A phenylalanine near the end of a helix, with a leucine beside it and a glycine-rich loop just beyond, was the landmark of this site on the phosphate ABC transporter substrate-binding protein from a Bdellovibrionales bacterium. The structures and binding effects described here were all predicted by computation, and none was measured.

The target sequence was: MNKVSLFVSLILGVLVYGGADSSALAQEKFVLVVNAKNSVTQVDSGIAKDIYFGRKLFWESGVKIRPALLDQKNPVTSSFLSGCLDTETSRYLAFWRRRLFSGRGVPPKQFQSEKELLEFVSQNEGAIAVVSTPPSGQAASQLKVIPLSN

The starting design was a 65-residue minibinder: NEEEEEDEELVRELAEVLKLYSDPEDIKRILSFFLEFNGVSNEDVYERMVEKAEEAIEEVEEEEQ

Predicted starting complex, target first:
Amino acid sequence: MNKVSLFVSLILGVLVYGGADSSALAQEKFVLVVNAKNSVTQVDSGIAKDIYFGRKLFWESGVKIRPALLDQKNPVTSSFLSGCLDTETSRYLAFWRRRLFSGRGVPPKQFQSEKELLEFVSQNEGAIAVVSTPPSGQAASQLKVIPLSN
Amino acid sequence: NEEEEEDEELVRELAEVLKLYSDPEDIKRILSFFLEFNGVSNEDVYERMVEKAEEAIEEVEEEEQ
């Protein structure tokens, strides 16, 4: 009785999920944030790739780009890597390891918390970062949410 | 042993990479990347890697004088 019921439950569980692929795991949403003094109004996925793979080093104003991310354990970062950069954590880290060892560039700065990340952006005109939700309150006056366009 | 040899290799690799860069902010980003990429949890290895980055920053700042 219990053994048969356990097996049937496992099989039914697999069959139920097989029909709902879009609901298997919800991707973590993300928002792009820059310093409020940055004149940029939007970033498309191509520009985001150029920034986060180290191909674009300066804003059009001439200010140095300072890319930042939450650390690799944060699902916001993995969602950004897959949804915007068309990569995943292991490939992204391998890319940066190769560039580091050839002297060709350094990876984005990483932060353990959104609070520290947003402080970094508020203090650096060229900073760009990825967070889970739009900043609010006092922090919002020093930051600018920018749309990711196609 | 293998673990100790791997730890010494990591510290040596960091020191080699740091020679390629001279911006203190870049050096800090490199340290952060090495710690995360290699999953460094051993406190002795962590401190040695931090020391290498601090030495690199100090050397760069002395050259600016």

From the binder's first helix, V17 and L20 met that phenylalanine, target F101, while E13 formed a salt bridge with target R97. Binder Y21, in the following loop, hydrogen-bonded to the target backbone at L100, R104 and G105. From the second helix, I30 lay against target L100 and V106, and F33 against target L93, W96, R97, L100 and P107.

## Design 1: E63A

With E63A, the binder ranked about the same as the starting design, which remained the running best. Neither glutamate nor alanine made steady contact with the target from this position in the third helix.

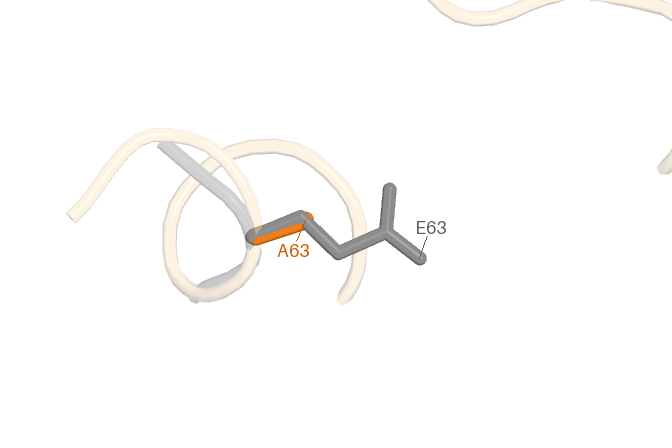
The E63A substitution, with the old side chain in gray and the new in orange; target residues, blue in close-ups, are too distant to appear. The close-ups each come from a single predicted structure, whose polar contacts are dashed; a bond that most other predictions lack is treated as absent in the text.

## Design 2: E13Y

The first-helix substitution E13Y was predicted to bind worse. Glutamate had paired with target R97 and touched F101, whereas the tyrosine variant could not be placed reliably. Losing the charge opposite the arginine was a plausible cause, although there was no dependable structure to support it.

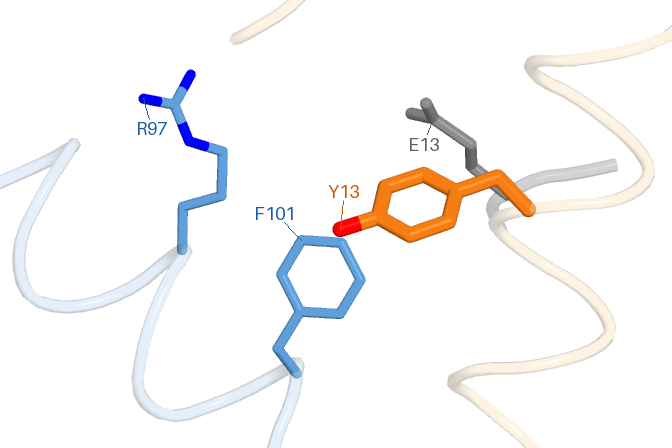
Binder E13Y with target R97 and F101.

## Design 3: E36N

E36N, in the second helix, ranked far better and became the running best. Glutamate had rested against target Q72, while asparagine lay against D71 and Q110. Binder S32 also gained contact with target Q110, including a hydrogen bond to its backbone, and binder R29 reached target P67. A shorter, neutral side chain may have sat more comfortably beside the acidic D71 and let the helix settle in.

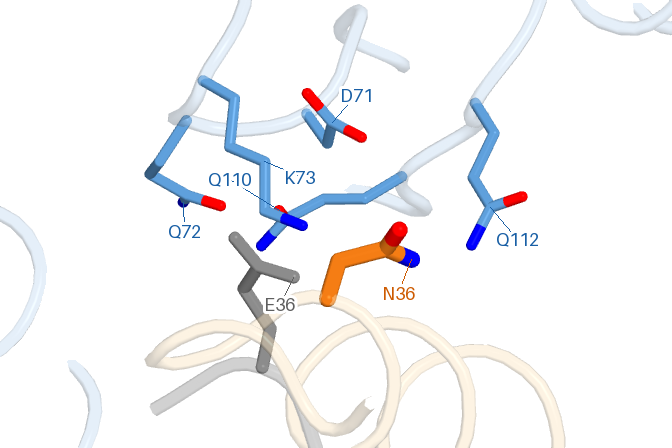
Binder E36N among target D71, Q72, K73, Q110 and Q112.

## Design 4: Y21F, D26N and N36T

Together, Y21F, D26N and N36T were expected to hurt binding severely. In the running best, Y21 hydrogen-bonded to the target backbone at R99, L100, R104 and G105, D26 touched target V106, and N36 met target D71 and Q110. The variant had no trustworthy placement. Phenylalanine lacks the hydroxyl that lets tyrosine bond to a backbone, making it a natural suspect, but either of the other substitutions could have contributed.

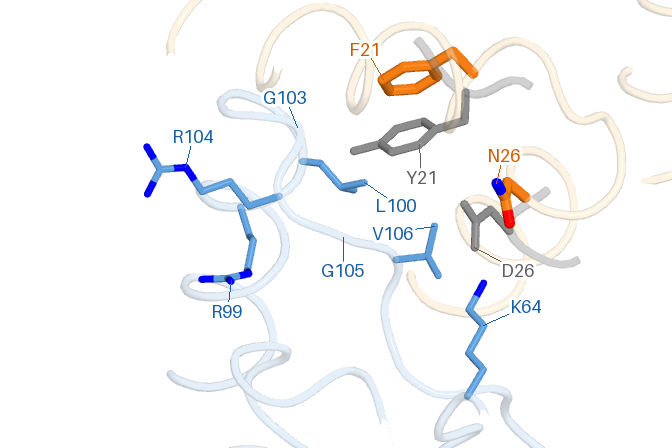
Binder Y21F and D26N with target K64, R99, L100 and G103 through V106.

## Design 5: F33W

Enlarging the second-helix aromatic with F33W left predicted binding about unchanged, and phenylalanine stayed. Tryptophan met the same target residues, L93, W96, R97, L100 and P107, while binder F37 gained contact and a backbone hydrogen bond with target Q72. The patch apparently had room for a larger ring but did not reward it.

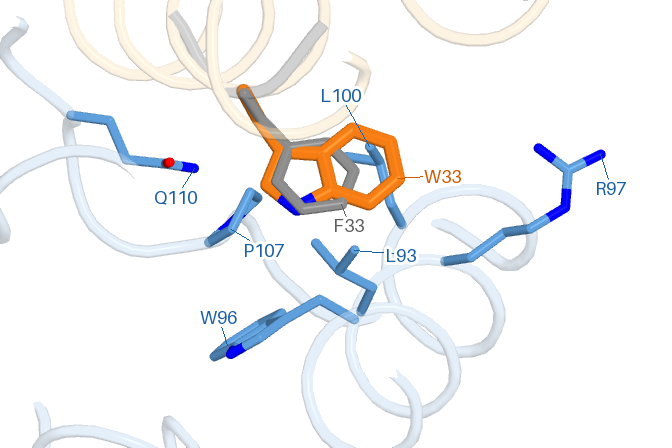
Binder F33W with target L93, W96, R97, L100, P107 and Q110.

## Design 6: F37L

F37L, in the loop after the second helix, was predicted to bind better and joined N36 in the running best. Phenylalanine had leaned on target L93 and R97, whereas leucine only grazed Q72 and R97. A smaller hydrophobe may have been easier to accommodate, but the lighter contacts did not themselves explain the gain.

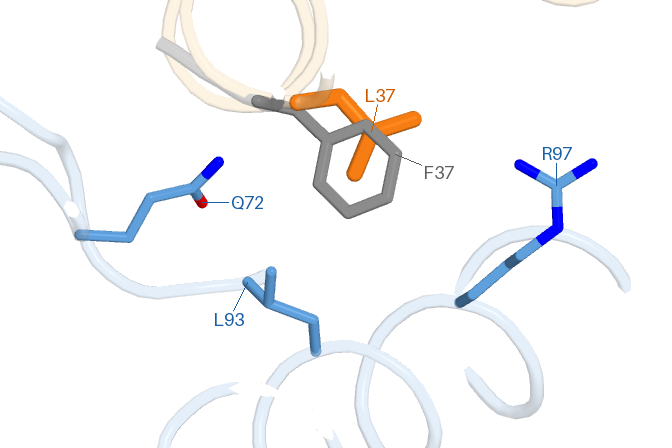
Binder F37L beside target Q72, L93 and R97.

## Design 7: S32D, F33T and G39Q

The combination of S32D, F33T and G39Q ranked far worse. D32 traded serine's hydrogen bond to the target Q110 backbone for a salt bridge with K109, and Q39, at a previously idle loop position, hydrogen-bonded to target K73. T33, however, kept only target P107 from the broad patch that phenylalanine had covered. Binder Y21 also lost some backbone bonds, and R29 lost target P67. Uncovering the hydrophobic patch seemed the likeliest cost, though F33T was not tested alone.

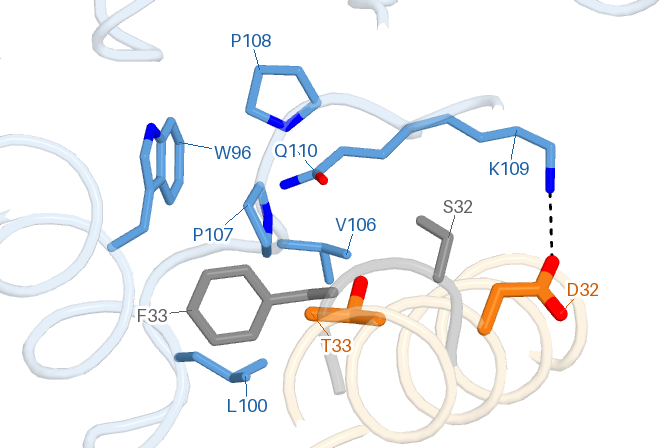
Binder F33T and S32D with target W96, L100 and V106 through Q110.

## Design 8: R29T, F34Y and G39N

A design carrying R29T, F34Y and G39N ranked about level with the running best and was not adopted. T29 stayed against target V106 and K109 but gave up arginine's contact with P67 and its hydrogen bonds to the V106 and P107 backbone. F34 had met target F101, whereas Y34 only brushed L100, and position 39 remained out of contact. Binder Y21 also lost part of its hold on the target. Either these interactions were worth little or something in the combination offset their loss.

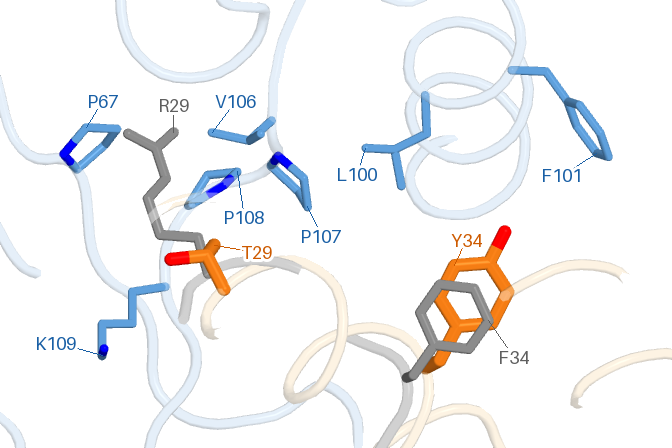
Binder R29T and F34Y with target P67, L100, F101 and V106 through K109.

## Design 9: V17W

V17W was predicted to bind far worse. Valine had sat between the binder's first helix and target L100 and F101, and with tryptophan no reliable arrangement of the complex emerged. The indole was probably too large for a space suited to a compact hydrophobe.

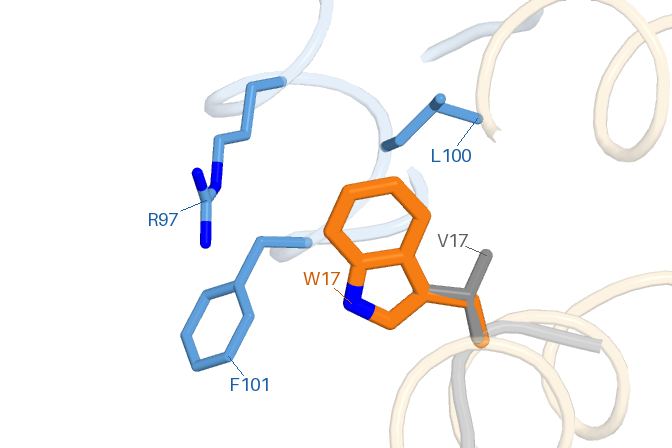
Binder V17W with target R97, L100 and F101.

## Design 10: Y21A, D26N and N36K

Combining Y21A, D26N and N36K gave a design that ranked far worse. Its position on the target was too uncertain to read contacts from. Alanine removed both the hydroxyl and the ring that had lain along target L100, G103, G105 and V106, while lysine replaced the small amide beside target D71, Q72 and Q110. As in design 4, the aspartate next to target V106 changed too, so the damage could not be assigned to the tyrosine alone.

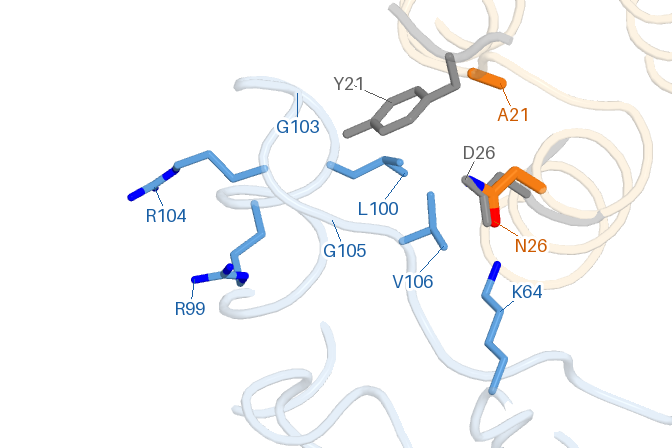
Binder Y21A and D26N, laid onto the earlier design's pose, with target K64, R99, L100 and G103 through V106.

## Design 11: E25F

E25F, early in the second helix, was expected to hurt. Glutamate had formed a salt bridge with target R66, and phenylalanine instead lay against R66 and F120. The new nonpolar contact apparently did not repay the lost charge pair.

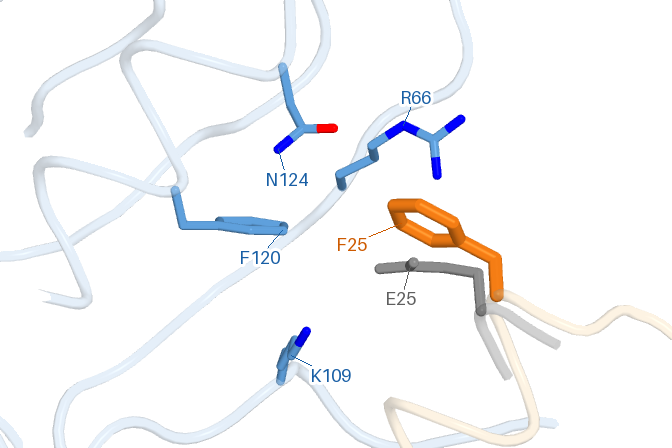
Binder E25F with target R66, K109, F120 and N124.

## Design 12: L20K

With L20K in the first helix, the binder ranked worse. Leucine had touched target F101 and G103, but lysine kept only F101, and neighbouring binder Y21 lost its hydrogen bond to the G103 backbone. In this sequence context, lysine seemed to loosen the fit where the target helix ran into its loop.

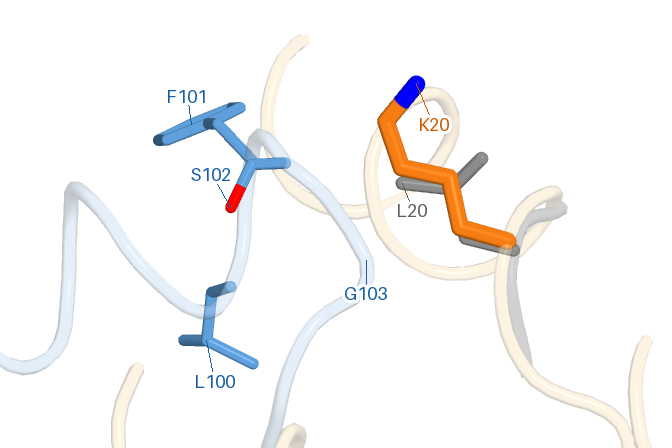
Binder L20K beside target L100, F101, S102 and G103.

## Design 13: I30T

The I30T variant was predicted to bind worse. Isoleucine had spanned target L100 and V106, while threonine reached only L100. Binder Y21 also lost its bond to the target R104 backbone, S32 eased away from target Q110, and F33 left target L93. A smaller, more polar residue probably supported the second helix less well on this hydrophobic surface.

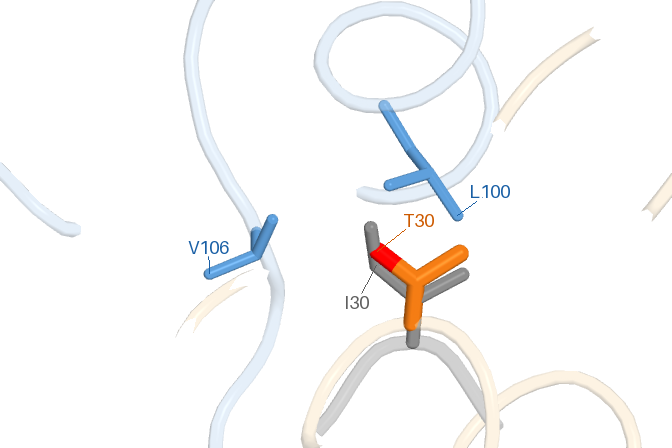
Binder I30T with target L100 and V106.

## Design 14: L20K, R29I and F34Y

Made together, L20K, R29I and F34Y were expected to help, and all were carried into the running best. K20 retained leucine's contacts with target F101 and G103 and added a hydrogen bond to the F101 backbone. I29 lay against target V106, P107 and K109 without arginine's backbone bonds or its reach to P67. Y34 skimmed target L100 where phenylalanine had met F101. Elsewhere, binder E25 gained a salt bridge with target K109, while Y21 lost its bonds to target R99, L100 and G103.

Lysine may have suited the free carbonyls at the target helix's end, and isoleucine may have offered nonpolar surface while removing a positive charge near target K109. Yet L20K alone had ranked worse, F34Y had appeared in a neutral combination, and R29I was never isolated, so the credit belonged to the set.

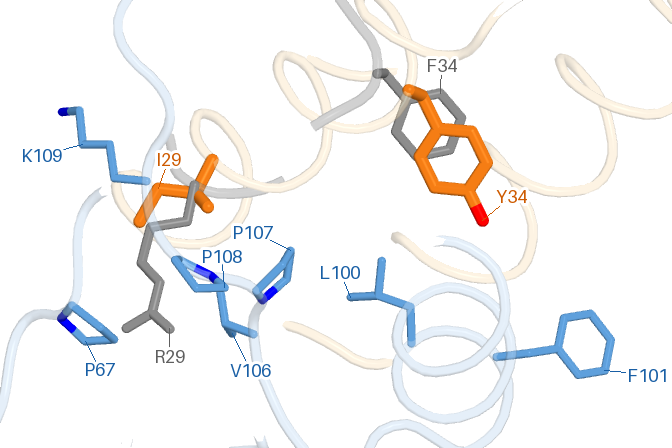
Binder R29I and F34Y with target P67, L100, F101 and V106 through K109.

## Design 15: S32N

S32N made little difference to the ranking, so serine stayed. By now serine made only glancing contact with target Q110, and the longer asparagine hydrogen-bonded to that residue's backbone. Such a bond may have gained little over bonding to water.

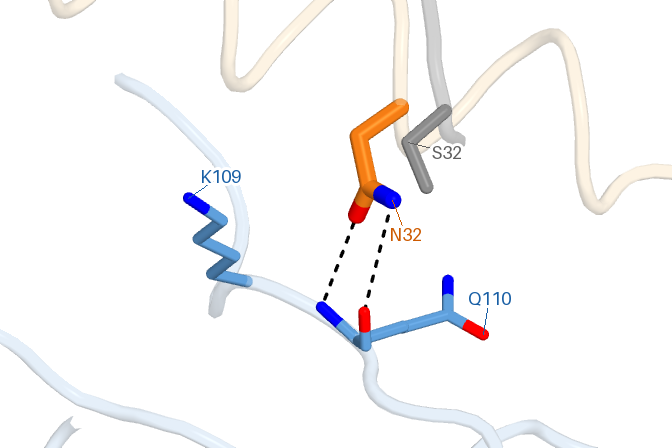
Binder S32N beside target K109 and Q110.

## Design 16: V17R

V17R ranked worse than the running best. Arginine touched target L100 and F101 just as valine had, so the contact partners did not explain the drop. Taken with V17W, the result suggested that this nonpolar spot preferred a compact side chain, with arginine's charge a possible added cost.

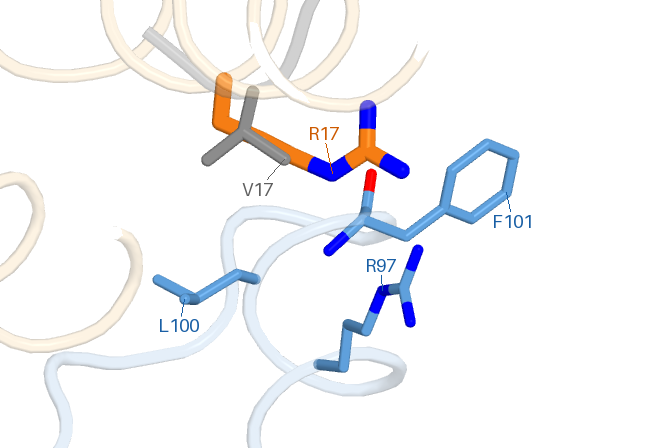
Binder V17R with target R97, L100 and F101.

## Design 17: E13Q

The substitution E13Q was expected to hurt binding. The salt bridge with target R97 became a hydrogen bond, while binder Y21 regained bonds to the target backbone at L100 and R104, and I30 regained target V106. Because glutamine is nearly the same shape as glutamate, this was the clearest hint that the negative charge mattered.

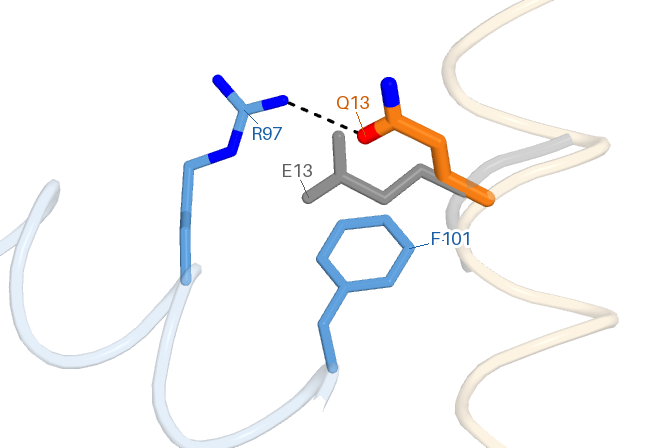
Binder E13Q with target R97 and F101.

## Design 18: E13T

With E13T, the design was predicted to bind worse. Threonine touched target F101 but lost the pairing with R97. Binder Y21 recovered backbone hydrogen bonds, but K20 lost its packing against target F101, E25 its salt bridge with target K109, and L37 its contact with target L93. Tyrosine, glutamine and threonine had all ranked below glutamate here, and the missing charge was the simplest shared explanation.

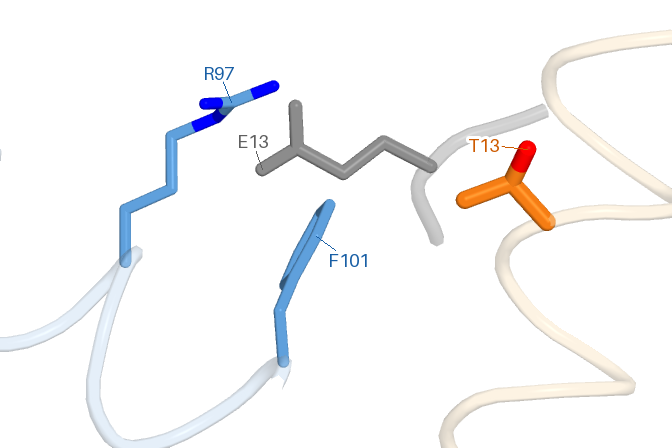
Binder E13T with target R97 and F101.

## The overall best

Design 14 was the overall best. It carried L20K, R29I, F34Y, E36N and F37L, ranked far better than the starting design, and had a confidently predicted interface.

Its sequence was: NEEEEEDEELVRELAEVLKKYSDPEDIKIILSFYLNLNGVSNEDVYERMVEKAEEAIEEVEEEEQ

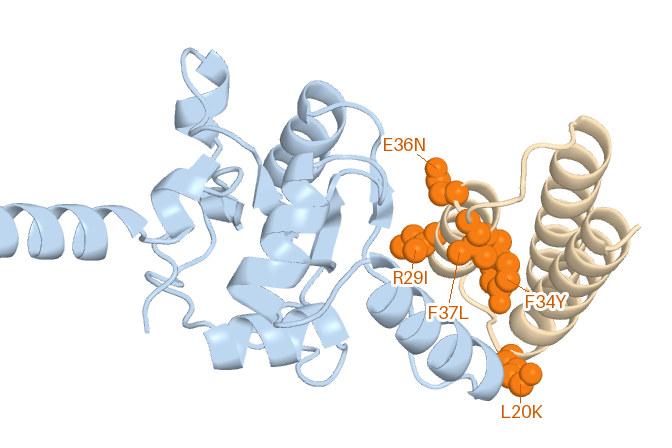
The whole final complex, with the target in pale blue, the binder in pale orange and the side chains that differ from the start as orange spheres.

## What the target wanted from a binder

The predictions favored a hydrophobic core around target L100 and F101. On the binder, that meant a compact nonpolar residue at 17, isoleucine over threonine at 30, and a large aromatic at 33, where phenylalanine and tryptophan both served. Binder Y21 lay along the target's glycine-rich loop and looked worth keeping, although it was only replaced in combinations and its hydrogen bonds did not track the ranking.

Around that core, they favored glutamate at binder 13 for target R97 and at 25 for target R66 or K109, asparagine over glutamate at 36, and leucine over phenylalanine at 37. Binder K20, I29 and Y34 were favored as a group. The changes to avoid were bulky or charged residues at 17, small polar ones at 30 and probably 33, and loss of either glutamate's charge, even when new contacts appeared in exchange.